# Reshaping a helical minibinder against a DUF2262 protein

The starting design is a 64-residue minibinder with two helices. Its second helix lies across a sheet of the target, while the first reaches the nearby loops. The target is a DUF2262 domain-containing protein from an uncultured Acetatifactor species, possibly just one domain of it.

Target sequence: MSILELFRRKPQPLTINVPLGTFTLQNPKKDNSYEGSIKWLDTEALVDLDADSTDSRTADKALASLHKIVEETARWDRRLREYAAEEMSDEDGKVEIWEGDEDSDGDCSYITKEKFISRLSMGFIHIKNNGDVVFYYDMDEMFTDHSLEIRANVSGEILFAGICG

Starting design: GVTLDDVIEAEEKFMQAKENFLKARADLKENGGKDPDLIQAKPEKQKAKYKKYAYWDKARDNAQ

In silico complex, binder last:
């Protein structure tokens, strides 16, 4: 094998362009993922698509999972919010929150599940190459600048919801 | 892959972006509600926060 044959390998695409959006390859030696954004109902969500493997610069598996999710965006959004509200609520169906940012007085208060759900907004979706998906909702400073982390899979199972610092 | 040092760096970048946002918001309150720095600072804070979350998640996967 000549030294020139080692260089015959074509560079991988720097972007993925599909109707959903444009996703740009990031630090391939570190995180090896494609970053972009999509429309999520009435907002814009950031998206990371993991590459198909540590040696690959394609993201066909993660992109296929994203397509399946956005076929039913409203259903996913409702189910994620309801799951998180159930996990965050106490025995009385109330959610304990922190009022304001980290500079606030630190007061706690209680809101209904319906109020908690209404104050969420989709912020970030991390889509792995194995069908796993992590959703991050902005929580309208109900818990300072923390976000709501919800772990699921593309088959529709929701496995975990909690505060992410 | 993503190391603990990468996560620490992402955390520091988020803390800087958060400081910039808080400063812009404070300036807005003093200047009557118009501050182009806040329009840019909030999305930058959110993006840094999400990058931190993604790095934490990837570092956790590597530890397994």
């Amino acid at each position: 094998m000549s030294i020139l044959e080692l260089f015959r390998r074509k560079p991988q695409p720097l972007t993925i362009n599909v109707p959903l959006g444009t996703f740009t390859l990031q630090n391939p030696k570190k995180d090896n993922s494609y970053e972009g954004s999509i429309k999520w109902l009435d907002t814009e969500a950031l998206v990371d698509l993991d590459a198909d493997s540590t040696d690959s610069r394609t993201a066909d598996k993660a992109l296929a999972s994203l397509h399946k999710i956005v076929e039913e965006t409203a259903r996913w959004d409702r189910r994620l919010r309801e799951y998180a509200a159930e996990e965050m609520s106490d025995e009385d169906g109330k959610v304990e929150i922190w009022e304001g940012d980290e500079d606030s007085d630190g007061d706690c208060s209680y809101i209904t599940k319906e109020k908690f759900i209404s104050r969420l907004s989709m912020g970030f979706i991390h889509i792995k190459n194995n069908g796993d998906v992590v959703f991050y909702y902005d929580m309208d400073e109900m818990f300072t600048d923390h976000s709501l982390e919800i772990r699921a899979n593309v088959s529709g199972e929701i496995l975990f919801a909690g505060i992410c610092g | 892959g993503v190391t603990l040092d990468d996560v620490i760096e992402a955390e520091e970048k988020f803390m800087q972006a958060k400081e910039n946002f808080l400063k812009a918001r404070a300036d807005l309150k003093e200047n009557g509600g118009k501050d182009p720095d806040l329009i840019q600072a909030k999305p930058e804070k959110q993006k840094a926060k999400y990058k931190k979350y993604a790095y934490w998640d990837k570092a956790r996967d590597n530890a397994q």

All the structures and binding changes here are computer predictions, not laboratory observations.

On the second helix, the binder's Y50, Y53 and A54 cover a patch that includes the target's F124, Y136 and C164. On the first, K18 and R25 form salt bridges with the target's D145 and E141. Each variant is made from the working design, the best so far, and compared with it.

## The middle of the second helix

Carrying A54Y, the design is predicted to be a stronger binder. The alanine touches only the target's F124, whereas the tyrosine also reaches S33, D48 and H126 and hydrogen-bonds to S33. A large ring with a polar tip seems to suit this partly aromatic, partly polar surface. Y54 is carried forward.

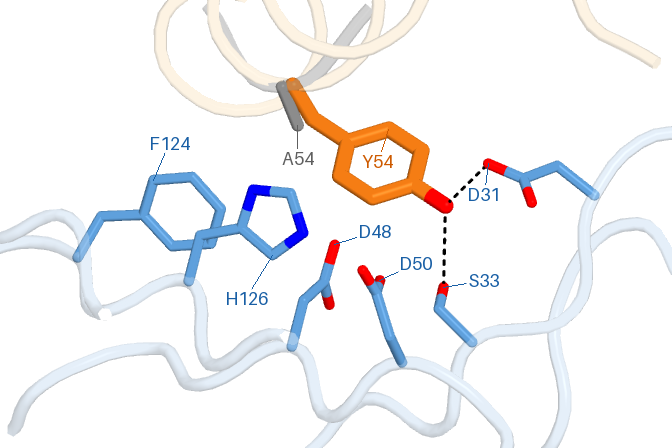
A54Y beside the target's S33, D48, F124 and H126, with the old side chain gray, the new one orange and target residues blue. The close-ups each come from a single predicted structure, whose polar contacts are dashed; the text follows the consensus of the predictions, so the two can differ.

Predicted binding strength for the A48R variant is far lower. The binder's A48 has no lasting contact with the target, yet with arginine there the complex has no reliable pose. The contacts do not explain why.

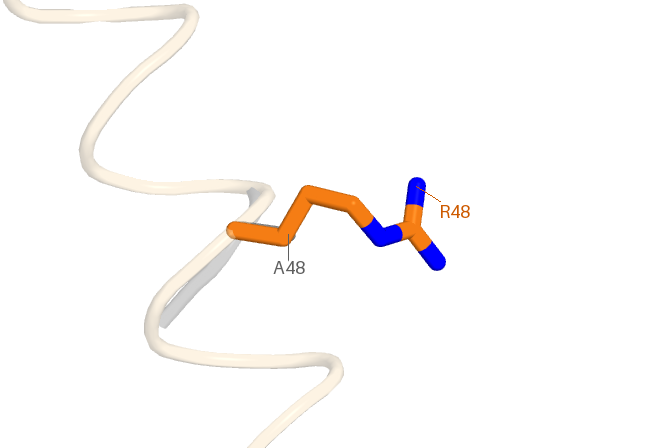
A48R, with no target residue near enough to be drawn.

With K49P/Y50F/K52V, predicted binding drops sharply. The original lysines hydrogen-bond to the target's D145, S147 and G165, and Y50 rests on L46, G123 and F124. The variant finds no dependable placement. Proline disrupts helices, which makes it a suspect, but the three changes cannot be separated.

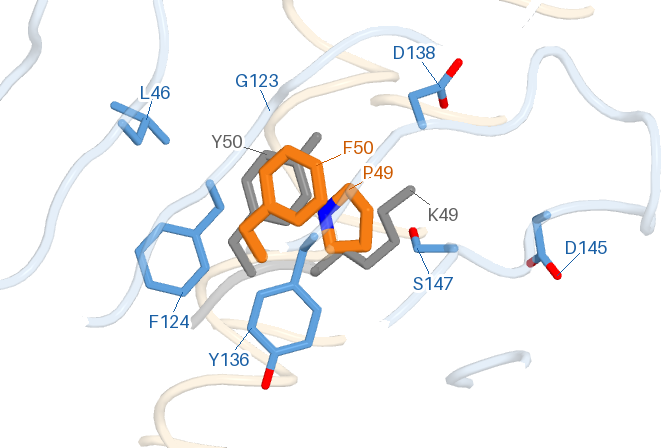
Y50F and K49P near the target's L46, F124, D145 and S147.

Carrying K52I, the design is expected to bind more weakly. The lysine hydrogen-bonds to the backbone of the target's G165. Isoleucine cannot do that and finds no steady contact of its own, which may account for the loss.

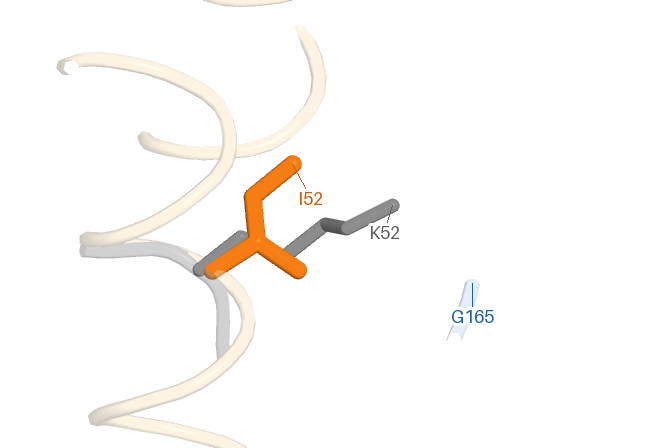
K52I next to the target's G165.

## The central patch and its rim

Computed binding strength for K29R/Q46N/Y50M is much lower. The binder's position 29 stays clear of the target, and its position 46 goes from grazing the target's D138 to grazing L46. Methionine at 50 keeps the target's L46 and F124 but trades G123 for E35. These modest differences single out no culprit.

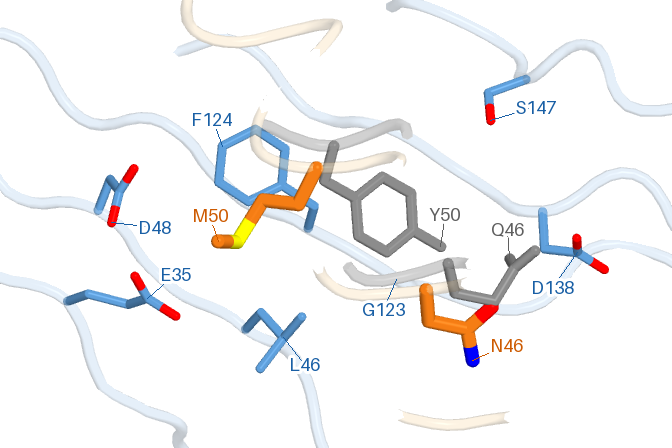
Y50M and Q46N among the target's E35, L46, G123, F124 and D138.

With D6N/K52H/D57Y, modelled binding falls a long way. The binder loses salt bridges from D6 to the target's K30 and from D57 to K128 and R151, along with K52's hydrogen bond. Y57 does lie against the target's H126, K128 and V134, but that packing may be a poor trade for the polar contacts.

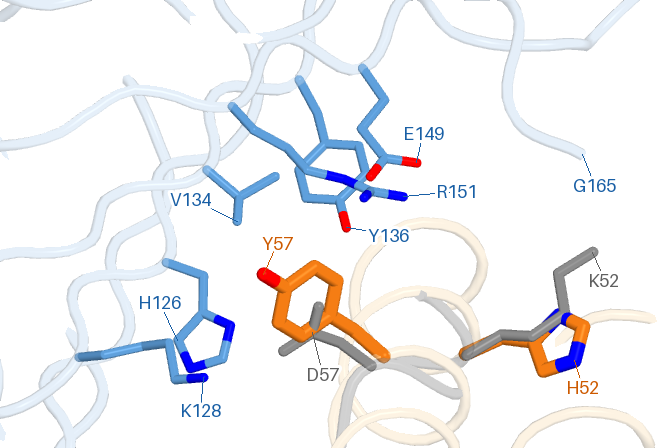
D57Y and K52H with the target's H126, K128, V134, R151 and G165.

Carrying Y53F, the design is predicted to bind about as well as before. Phenylalanine gives up the hydrogen bonds to the target's S147 and C164 while still packing against both, and against Y136 and G165. The ring appears to matter more than the hydroxyl. The working design keeps Y53.

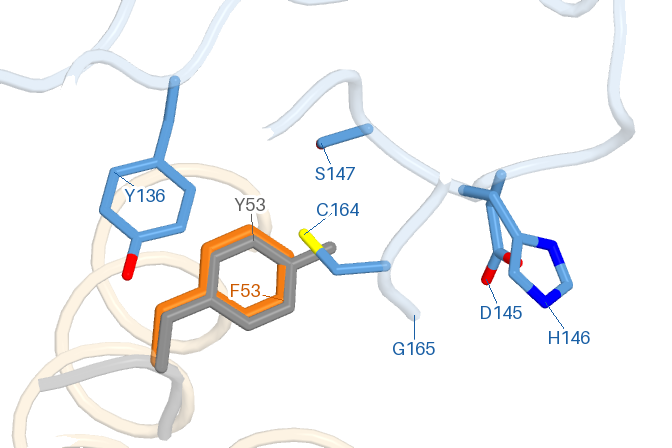
Y53F beside the target's Y136, S147, C164 and G165.

Binding strength for K49L/Y50M/Y53F is predicted to be higher. The binder shifts, and L49 leans on the target's D145 in place of lysine's hydrogen bonds. M50 leaves L46 and spreads over the target's G123, F124, Y136, Y137 and D138, while F53 rests on C164 and G165. On the first helix, F21 now meets the target's E141 and D145.

A less polar face may settle better on this patch. Still, Y53F alone is neutral and Y50M also appears in a much weaker variant, so the credit belongs to the combination. All three changes are kept.

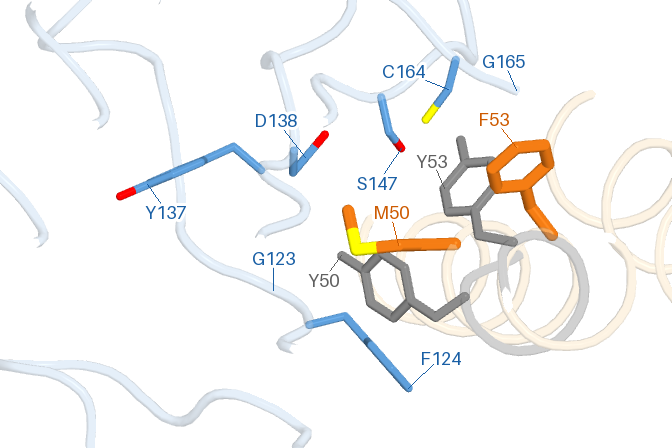
Y50M and Y53F against the target's G123, F124, Y137, D138, C164 and G165.

## The charged flanks

With K29R/L49K/K58E, expected binding goes down steeply. In the working design, K29 pairs with the target's D101, L49 touches D145, and K58 bonds to S33, D48 and D50. The variant has no trustworthy pose, so the loss cannot be traced to any one of those contacts.

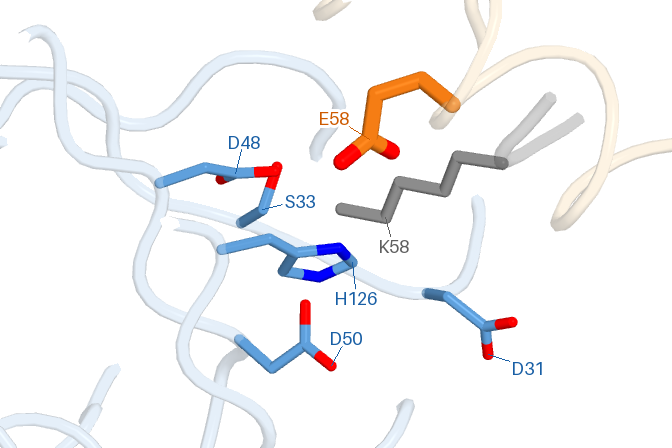
K58E near the target's S33, D48 and D50.

Carrying D6L/K51R/N62I, the design is a much weaker binder in the prediction, and it sits differently. R51 preserves the salt bridge to the target's E35. L6 still touches the target's K30 but cannot pair with its charge, and I62 loses asparagine's hydrogen bond to D31. Those outlying polar contacts may help position the binder.

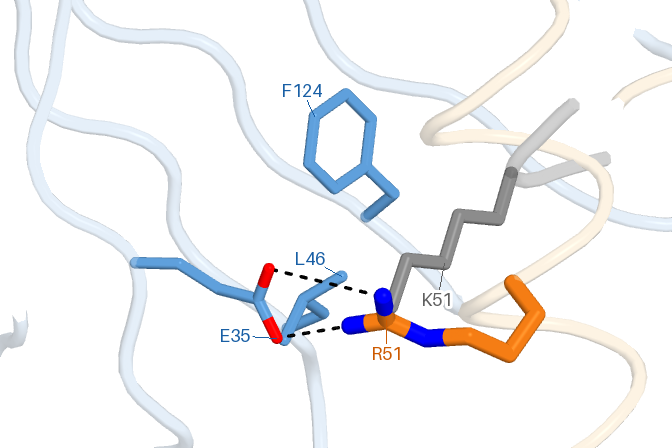
K51R beside the target's E35, L46 and F124.

Modelled binding strength for Y55F is lower. The tyrosine packs against the target's E35 and D48 and hydrogen-bonds to E35, while phenylalanine keeps only the D48 contact. Among these acidic side chains, the hydroxyl seems to earn its place.

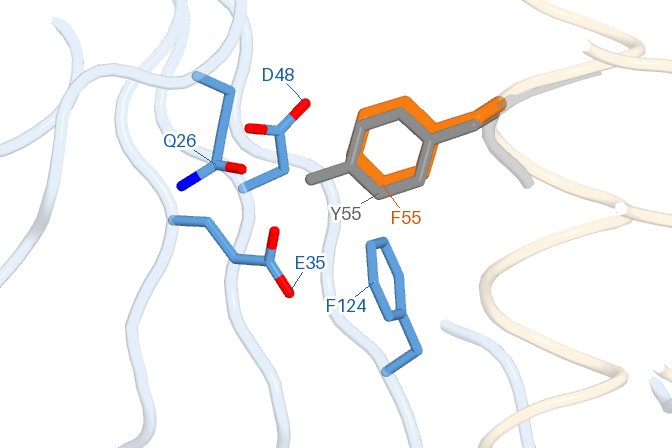
Y55F next to the target's E35 and D48.

## Where both helices meet the target

With F21M/M50K/D57N, computed binding falls heavily and the pose moves. M21 loses the ring's contacts with the target's E141 and D145, while N57 picks up Y136 and C164. K50 forms a salt bridge with the target's D138 but abandons the rest of methionine's patch, plausibly a bad exchange. The binder's K18 and K42 also lose salt bridges.

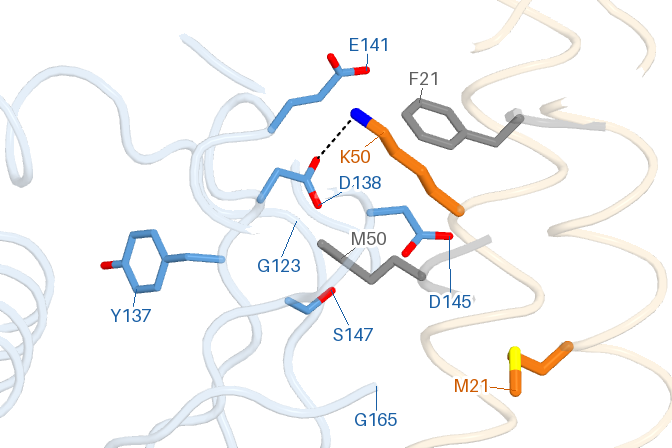
M50K and F21M with the target's G123, Y137, D138, E141 and D145.

Carrying K52R, the design is predicted to bind no differently. Since the binder's earlier shift, K52 has had no steady partner on the target, and arginine finds none either. Lysine stays.

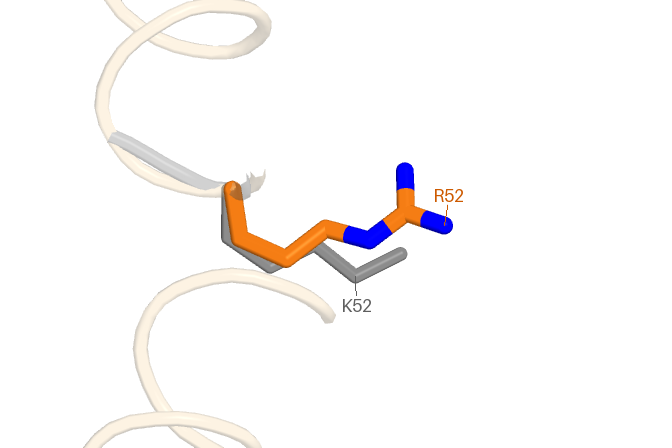
K52R, with no target residue within drawing distance.

Predicted binding strength for R25I/M50N/F53S is far lower, and the binder shifts. I25 loses the salt bridge to the target's E141. N50 retreats to the target's L46 and G123, hydrogen-bonding to the latter's backbone. S53 leaves C164 and G165 for F124, Y136 and a hydrogen bond to S147. Small polar residues may cover this patch poorly, though the lost salt bridge could also matter.

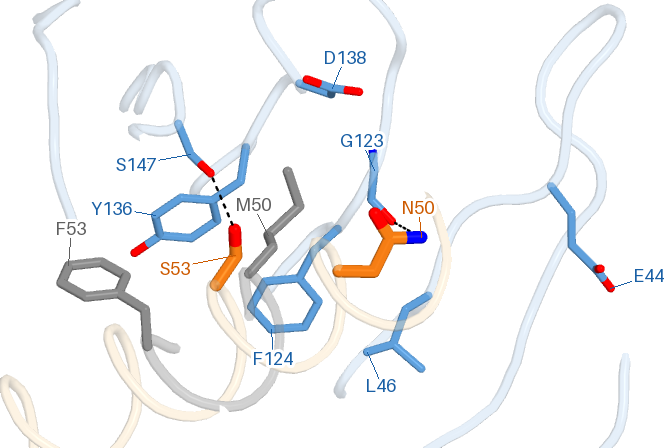
M50N and F53S among the target's L46, G123, F124, Y136 and S147.

## Along the second helix

With K58E alone, predicted binding goes up. Lysine bonds to the target's S33, D48 and D50, whereas glutamate pairs with K128 and R151 on the basic side of the sheet. The first helix adjusts too, with K18 reaching the backbone of the target's G165 and L22 touching D145. The new charge pairing probably helps, and the earlier loss with K29R/L49K/K58E evidently depends on the accompanying changes. E58 is kept.

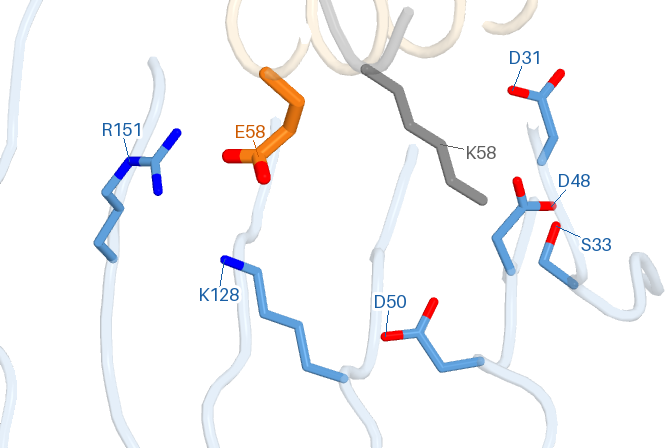
K58E with the target's D48, D50, K128 and R151.

Carrying L49K, the design is expected to be a far weaker binder. Leucine only brushes the target's D145, yet restoring lysine leaves no convincing pose. That light contact hardly explains the loss. The starting design accommodates lysine here, so the preference probably depends on the reshaped interface.

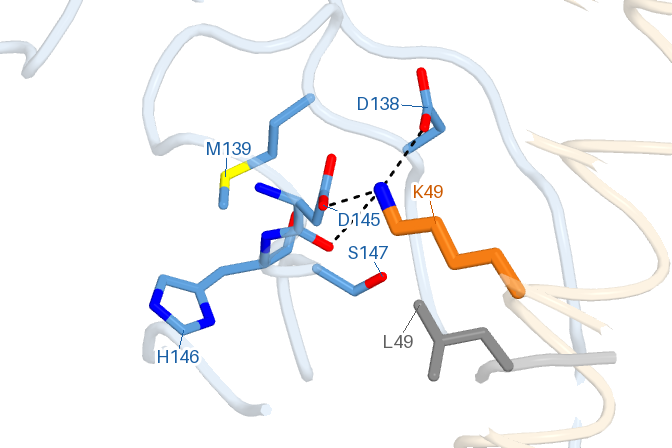
L49K near the target's D138, D145 and S147.

## What this target wants

The best design overall carries K49L/Y50M/Y53F/A54Y/K58E. It is predicted to bind far better than the start, with a confidently modelled interface.

Final design: GVTLDDVIEAEEKFMQAKENFLKARADLKENGGKDPDLIQAKPEKQKALMKKFYYWDEARDNAQ

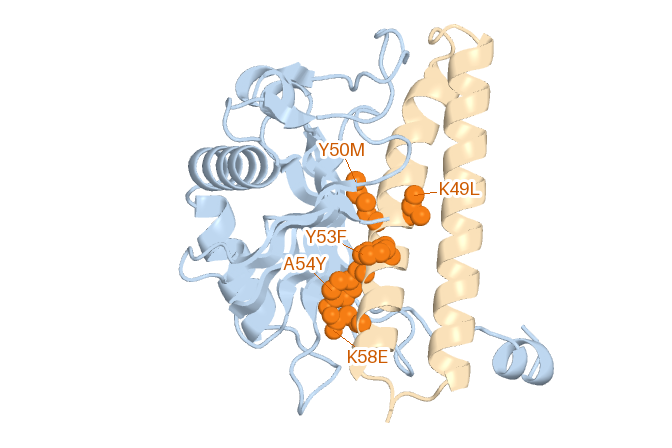
The final complex, with the target pale blue, the binder pale orange and side chains that differ from the start as orange spheres.

The predictions favor a mostly nonpolar center on the binder's second helix. That means methionine at 50, over the target's G123, F124 and Y136 to D138, together with leucine at 49 and an aromatic ring at 53 against Y136, C164 and G165. Tyrosine is favored at 54, over the target's F124 and H126, and at 55, where it ends up hydrogen-bonding to S33 and D48.

Around that center, the modelled interface matches charges. The binder's E58 faces the target's K128 and R151, with D57 also pairing with R151. Its K51 meets E35 and D48, K18 meets D145, K42 meets E141, and D6 meets K30.

The predictions argue against arginine at 48, isoleucine at 52, removing the hydroxyl at 55, and returning lysine to 49 in the finished interface. Proline within the helix and lysine or asparagine at 50 also look risky, though they appear only alongside other changes.